# Designing a minibinder for a Cloacibacillus transcriptional activator domain

The binder covers a helical surface where nonpolar side chains lie between acidic and basic ones. The target is a bacterial transcriptional activator domain-containing protein from Cloacibacillus, possibly just one domain of it.

Target sequence: MNVKVKVIGTPSIEINGEALRLPLKKAEAIVYYLAIEGRASREKLASIFWGTKDENSAYNNFRNALYLLKQYFPKDSIIADRRYVSAAGFSCDLDIIDRISDVDTPLPQCLSDELLKGFDIPECADFGNWLLIAKSQFKTRVTEKLKTRITACYDSQDEDNLESSLEMLIAADPFDEDSTLELMDIYFKRRGAAKASTLFREYKRRLSEQHPENRTAK

The starting binder has 63 residues, forming an N-terminal loop and two helices.

Starting sequence: MFLFYLFRNDKDGFRREVKKLILDFYEVLDEMLESGNPSDRDLQDLYESYEAEFLEIYRRFQR

Here is the predicted structure of the unmutated complex.
């Protein structure tokens, strides 16, 4: 039994190699929420997705969504007790993030993609707020792991891996001055003055388009 | 290349001066490439002048 959940970029669900299309978008969102958070209280899920309803209606709608999920998902893959719901045995693309600090792990191109790209539930304000925070936490986690990897690349003098790791870091966080200066130095040495200068020009342009109070340099 | 690695754990004063130096270098380099046709010697001379300035900064923070 094989549940695969993709949350980096355009999200999707596969069960036993076949794409899953759920008939309820809030049920789909519960799957992504559980894949990202690991577990959630029943109260939290009812509040996030049915918060405009009275308490009894919210719990009833949540129970119906959970029942729907259990019909589509393998036995024991969505575990619910009195207070909590959790995902078990999900293969999630988010798992790669913990491995990218190891220089031997190939960097997937999706790391610069947005979490849950193009997925929203506009009528659920609490879900929208959670999603904004989740996207920000995803970016922070990716950039932190990439910085660890980059340090390891310097330690091992792995120039090809260092360059590609810095390129990914800057794609994920284009305003990180230290990393941009590092990549410019690598380009100057390995690729030529013109490539380094082009990166510098693009960085200056990005800064001029940012909020003026947050100009860096020191 | 090693400049940023060597100074990741250094004091903010050193890092600040090195960052300013690197940004100044690229300002001049960008102007040379955009408005001129610099020779390889012109580029090497620019690099060597900034490398010399870096070494002066480095020595000041050795103590």
């Amino acid at each position: 039994m094989n549940v695969k959940v993709k949350v980096i970029g355009t999200p999707s669900i596969e069960i036993n190699g076949e794409a899953l299309r759920l008939p309820l978008k809030k049920a789909e969102a519960i799957v992504y929420y559980l894949a990202i958070e690991g577990r959630a209280s029943r109260e939290k899920l009812a509040s996030i997705f049915w918060g405009t309803k009275d308490e009894n209606s919210a719990y009833n709608n949540f129970r119906n969504a959970l029942y729907l999920l259990k019909q589509y998902f393998p036995k024991d893959s969505i575990i619910a007790d009195r207070r909590y719901v959790s995902a078990a045995g999900f293969s999630c693309d988010l798992d790669i993030i913990d491995r990218i600090s190891d220089v031997d792990t190939p960097l997937p191109q999706c790391l610069s993609d947005e979490l849950l790209k193009g997925f929203d539930i506009p009528e659920c304000a609490d879900f929208g707020n959670w999603l904004l925070i989740a996207k920000s936490q995803f970016k922070t986690r990716v950039t932190e792991k990439l910085k660890t990897r980059i340090t390891a690349c310097y330690d091992s003098q792995d120039e090809d891996n260092l360059e590609s790791s810095l390129e990914m870091l800057i794609a994920a966080d284009p305003f990180d001055e230290d990393s941009t200066l590092e990549l410019m130095d690598i380009y100057f040495k390995r690729r030529g003055a013109a490539k380094a200068s082009t990166l510098f020009r693009e960085y200056k342009r990005r800064l001029s388009e940012q909020h003026p109070e947050n100009r860096t340099a020191k | 290349m090693f400049l940023f690695y060597l100074f990741r754990n250094d004091k903010d004063g050193f890092r600040r001066e090195v960052k300013k130096l690197i940004l100044d270098f690229y300002e001049v380099l960008d102007e040379m490439l955009e408005s001129g046709n610099p020779s390889d010697r012109d580029l090497q001379d620019l690099y060597e002048s900034y490398e010399a300035e870096f070494l002066e900064i480095y020595r000041r923070f050795q103590r």

All structures and effects here are computed predictions, untested by experiment. Each mutant is built on and compared with the working design, the best one so far. Mutations always refer to the binder.

## 1. M1Q, K19R, Y26G, L33V

Together, M1Q, K19R, Y26G and L33V are predicted to impair binding. In the loop, M1 rests against target Y154, I186 and K189, whereas the polar glutamine hydrogen-bonds to E182 and K189. In helix 1, glycine gives up Y26's packing on target M184, A196 and F200. R19 adds a salt bridge to target E177, and V33 meets A193 and S197. The binder shifts, and lost nonpolar contact may outweigh these gains.

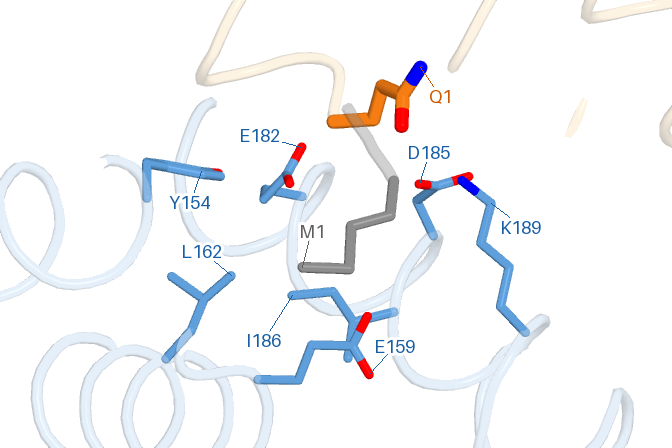
M1Q near target Y154, E182, I186 and K189, with the old side chain gray, the new one orange and target residues blue. Throughout, dashed lines are the polar contacts of just the one model drawn; the text follows the consensus of the predictions, so the two can differ.

## 2. Y5K, L33D

Predicted affinity decreases sharply with Y5K and L33D. Y5 has no steady contact in the starting design, and L33 only grazes target A193, A194 and S197. A carboxylate may suit that small, uncharged patch poorly, but the model cannot place this mutant reliably, so the cause is uncertain.

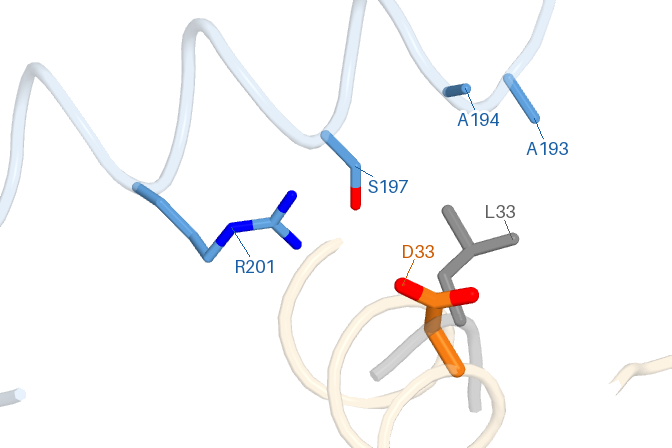
L33D beside target A193, A194 and S197.

## 3. F2Y, E27D, L29F, E34V

The mutant carrying F2Y, E27D, L29F and E34V is far less likely to bind, by the model. Valine cannot keep E34's salt bridge to target R201, and phenylalanine may crowd the spot where L29 meets F188 and A193. Aspartate shortens the partner of target K204, while F2 hardly touches the target. No dependable pose emerges to separate these effects.

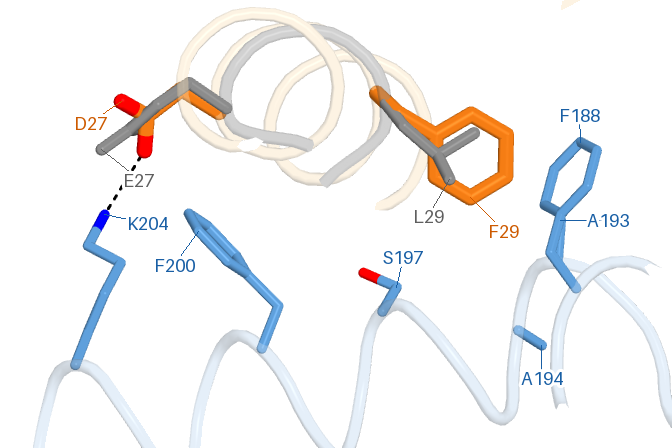
L29F and E27D near target F188, A193, F200 and K204.

## 4. Y5D, Y26G, E34Q, S49R

Combining Y5D, Y26G, E34Q and S49R is predicted to destabilize the complex severely. The mutant lacks both the ring that lies against target M184, A196 and F200 and the charge at position 34 that pairs with R201. Y5 and S49 have no steady contacts to lose. The new pose is too uncertain to show what matters.

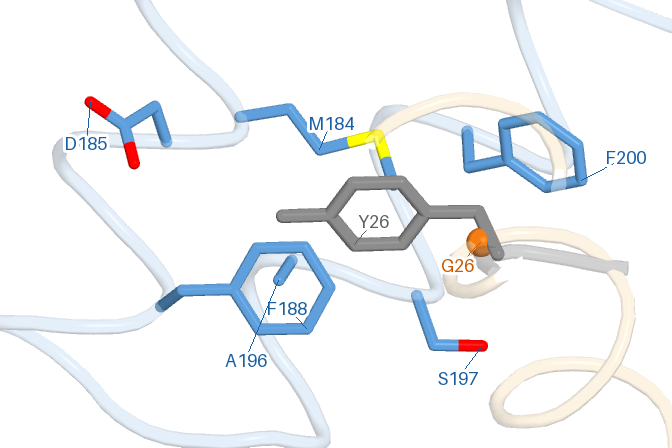
Y26G opposite target M184, A196 and F200.

## 5. F14E, D30V

With F14E and D30V, predicted affinity increases greatly. D30 hydrogen-bonds to target S197 and forms a salt bridge with R201. Valine instead nestles against S197, F200 and R201, and binder Y26 gains contact with F188 and S197. A nonpolar group plausibly fits better beside the F200 ring, where a carboxylate would have to shed water.

Position 14 makes no steady contact in either form, so D30V is the likelier cause, although it is not tested alone. Both mutations enter the working design.

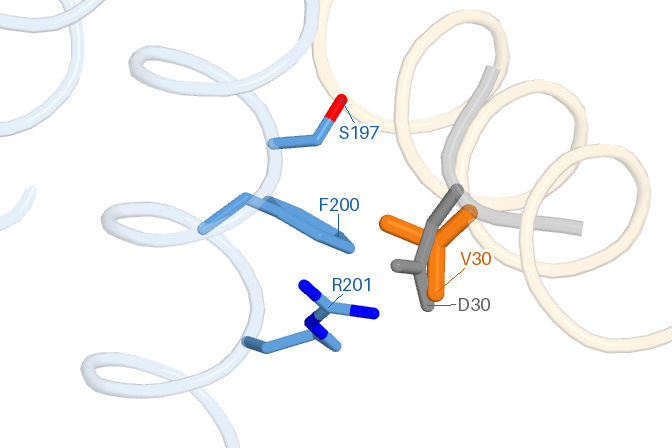
D30V against target S197, F200 and R201.

## 6. Y26G, L33V

Y26G with L33V leaves predicted affinity about the same. Glycine abandons the tyrosine's broad contact with target M184, F188, A196, S197 and F200. Meanwhile V33 settles on S197, and binder R8 reaches T151 and Y154. These gains may compensate, and the ring appears dispensable in this setting. The working design is unchanged.

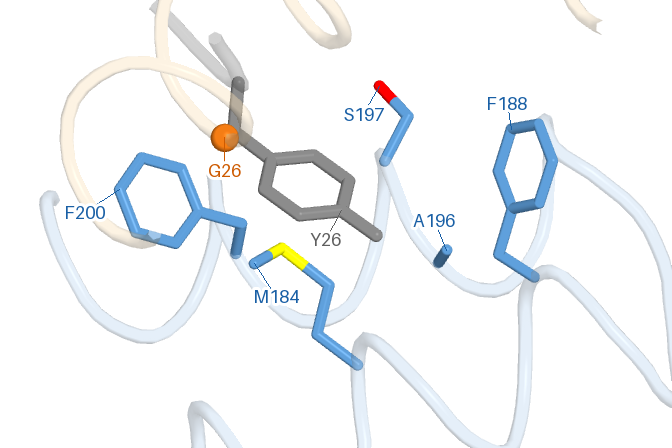
Y26G facing target M184, F188, A196, S197 and F200.

## 7. K19R, L29Q, L33G, E34R

K19R, L29Q, L33G and E34R together are predicted to impair binding badly. R19 preserves the salt bridges to target E177 and D178, and Q29 gains a hydrogen bond to S197. However, G33 makes no steady contact, binder V30 loses S197, and R34 cannot pair with target R201. Charge reversal beside that arginine and reduced nonpolar bulk are both plausible costs.

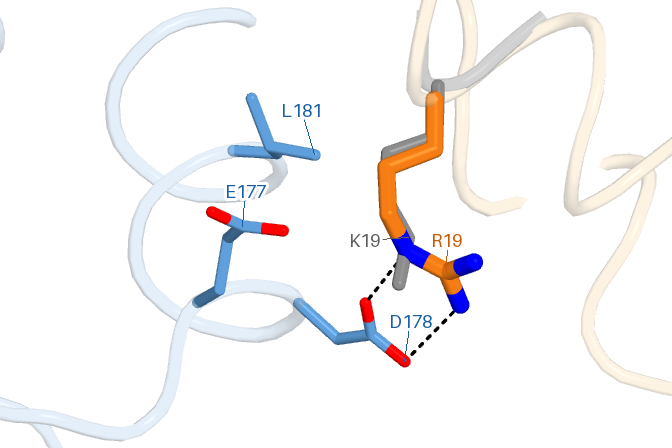
K19R near target E177, D178 and L181.

## 8. Y5D, K19R

By the model, Y5D plus K19R makes the binder much less likely to bind. In the working design, Y5 lies against target Y154 and E182. Aspartate holds neither and may be repelled by this acidic region, and neighboring binder F4 loses D178 and L181. Since R19 retains the lysine's contacts, the loop mutation is the stronger suspect.

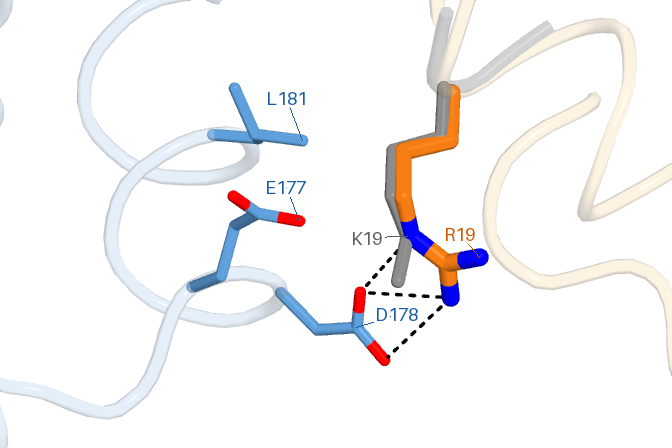
K19R alongside target E177, D178 and L181.

## 9. F4Y, Y5F, R8Y, E27R

Predicted affinity decreases for the combination of F4Y, Y5F, R8Y and E27R. The binder repositions, with residue 4 leaving target D178 and L181 for Y154, and F5 only brushing E182. Y8 gains contact with target T151 and Y154 and a hydrogen bond to D155. In helix 1, R27 forfeits the salt bridge to target K204, probably a cost of placing like charges together.

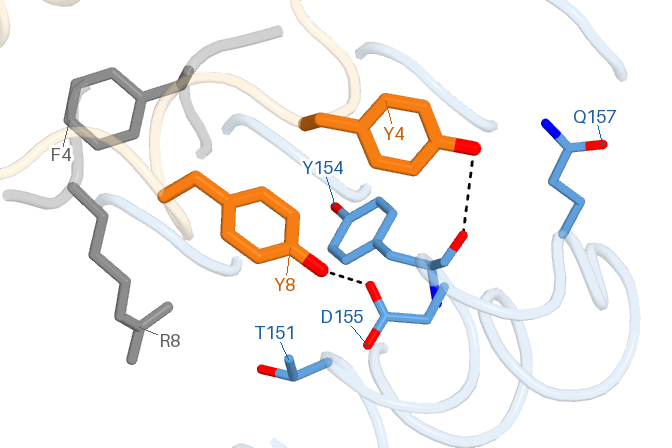
F4Y and R8Y near target T151, Y154 and D155, with the old binder laid onto the new pose.

## 10. M1D, Y5A, R8N, Y26L

A large predicted destabilization of the complex follows M1D, Y5A, R8N and Y26L. The loop loses the methionine that touches target K189 and the ring that meets Y154 and E182, while R8 has no steady partner to lose. Because Y26G is tolerated in mutant 6, losing that ring alone seems an unlikely explanation. The model finds no trustworthy pose to settle the matter.

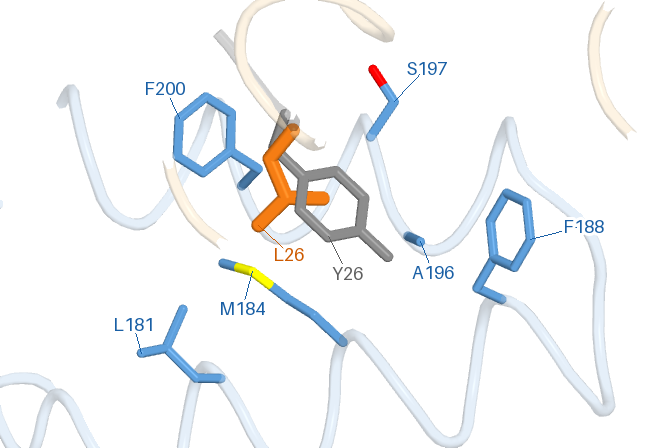
Y26L near target M184, F188 and F200.

## 11. F2M, I22L, L23M, F25Y

The conservative set F2M, I22L, L23M and F25Y is predicted to impair binding. M2 still only grazes target D185, Y25 stays on F188, and M23 keeps L181 and F200 while adding Y203. L22 has less contact with target L181 than isoleucine does. These small differences do not clearly explain the result.

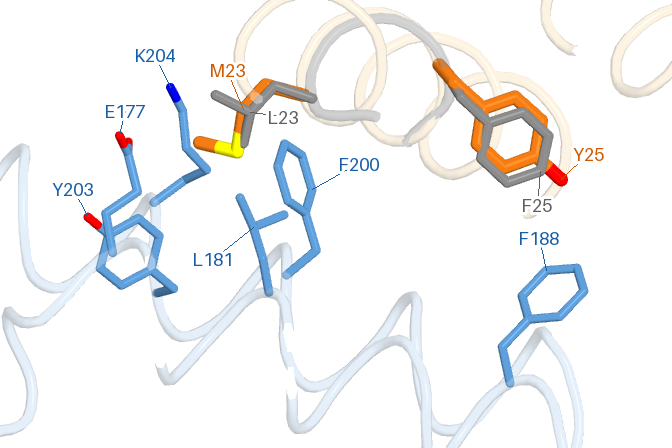
L23M and F25Y beside target L181, F188, F200 and Y203.

## 12. Y5D, R8Q

Y5D paired with R8Q decreases predicted affinity steeply. Residue 5 again releases target Y154 and E182, which Q8 touches only lightly, and binder F4 again loses D178 and L181. The same pattern in mutant 8, with a different second mutation, suggests that aspartate at position 5 unsettles the loop.

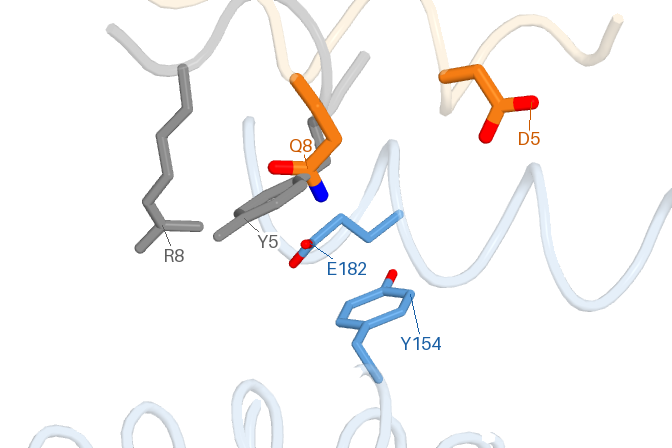
Y5D and R8Q near target Y154 and E182, with the old binder laid onto the new pose.

## 13. F2L, F4H, K19R, E27R

With F2L, F4H, K19R and E27R, the binder is less likely to bind, by the model. The pose moves, and the more polar H4 leaves target L181 to hydrogen-bond with T151 and E182. L2 makes no steady contact, R19 keeps target D178 but loses E177, and R27 again breaks the pairing with K204. The new hydrogen bonds apparently do not repay the lost packing and salt bridges.

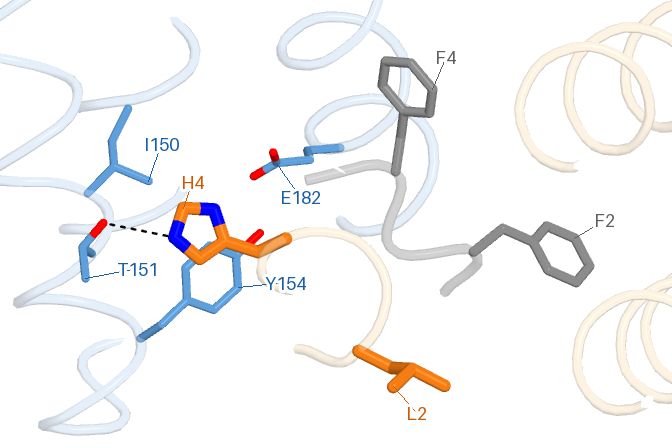
F4H and F2L near target T151, Y154 and E182, with the old binder laid onto the new pose.

## 14. R15F, F25W

R15F and F25W are predicted to destabilize the complex strongly. Phenylalanine removes R15's salt bridge to target D178 and finds no other partner, and binder K19 loses its link to E177. W25 still sits on target F188. Weaker pairing with the acidic patch is the clearest explanation, though the bulkier tryptophan may contribute.

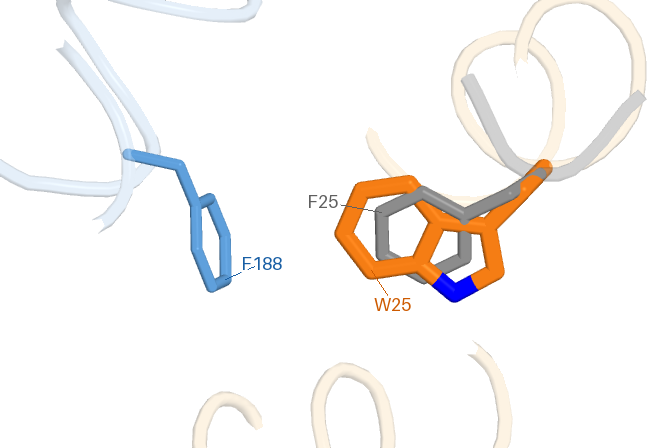
F25W against target F188.

## 15. F4Y, Y5M, R8E, L33T

The model makes binding far less likely with F4Y, Y5M, R8E and L33T. These alter the rings that meet target L181 and Y154, put a negative charge in a loop facing acidic residues, and add a polar group near S197. Any of them could contribute, since no reliable placement is found.

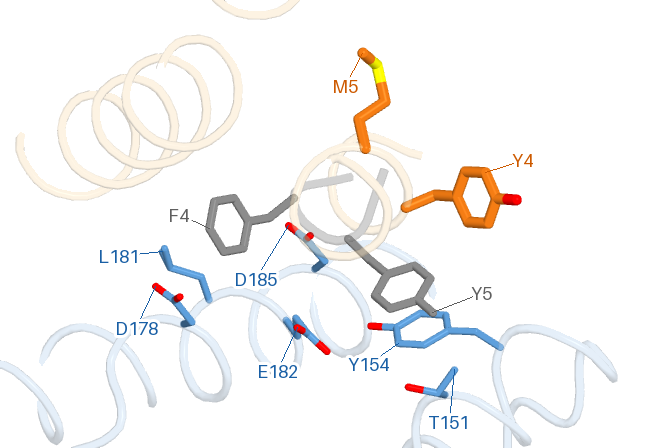
F4Y and Y5M near target Y154, D178, L181 and E182, with the mutant laid onto the earlier design's pose.

## 16. I22S, Y26G, E27D, Q62R

I22S, Y26G, E27D and Q62R are together predicted to improve binding. Three helix 1 side chains shrink, yet S22 still touches target L181 and D27 keeps the salt bridge to K204. G26 only skims target M184 and F200, and R62 in helix 2 has no steady contact.

In the loop, binder F2 now packs against target Y154, E159 and L162. Less bulk on the helix may let the binder settle differently, but no single mutation can be credited. All four are carried forward.

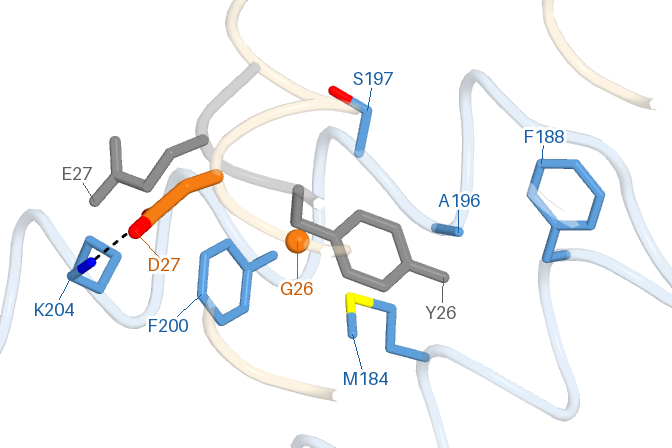
Y26G and E27D near target M184, F200 and K204.

## What the predictions favor

Mutant 16 is the best design overall, with a confidently modelled interface and much higher predicted affinity than the start. It carries F14E, I22S, Y26G, E27D, D30V and Q62R.

Final sequence: MFLFYLFRNDKDGERREVKKLSLDFGDVLVEMLESGNPSDRDLQDLYESYEAEFLEIYRRFRR

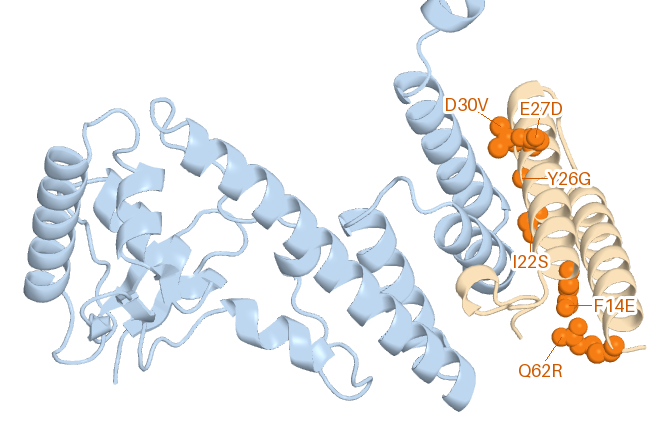
The final complex, with the target pale blue, the binder pale orange and side chains that differ from the start as orange spheres.

The predictions favor an aromatic, largely nonpolar binder loop. F2 and Y5 meet target Y154, F4 and L6 cover L181, and F7 reaches K147 and I150.

Along helix 1, they favor nonpolar side chains at binder positions 23, 25, 29, 30 and 33, covering target L181, M184, F188, A193 and F200. Valine at 30 accompanies the largest predicted gain, and positions 22 and 26 can be small. From helix 2, binder L43 meets target A193, and Y47 meets D185 and F188.

Complementary charges surround this core. Binder R8 pairs with target D155, R15 with D178, and K19 with both E177 and D178. On the basic side, binder D27 pairs with target K204 and E34 with R201.

Although every mutation is tested in combination, the predictions argue against replacing binder F4 or Y5, especially Y5 with aspartate, against arginine at 27, and against removing the charge of R15 or E34.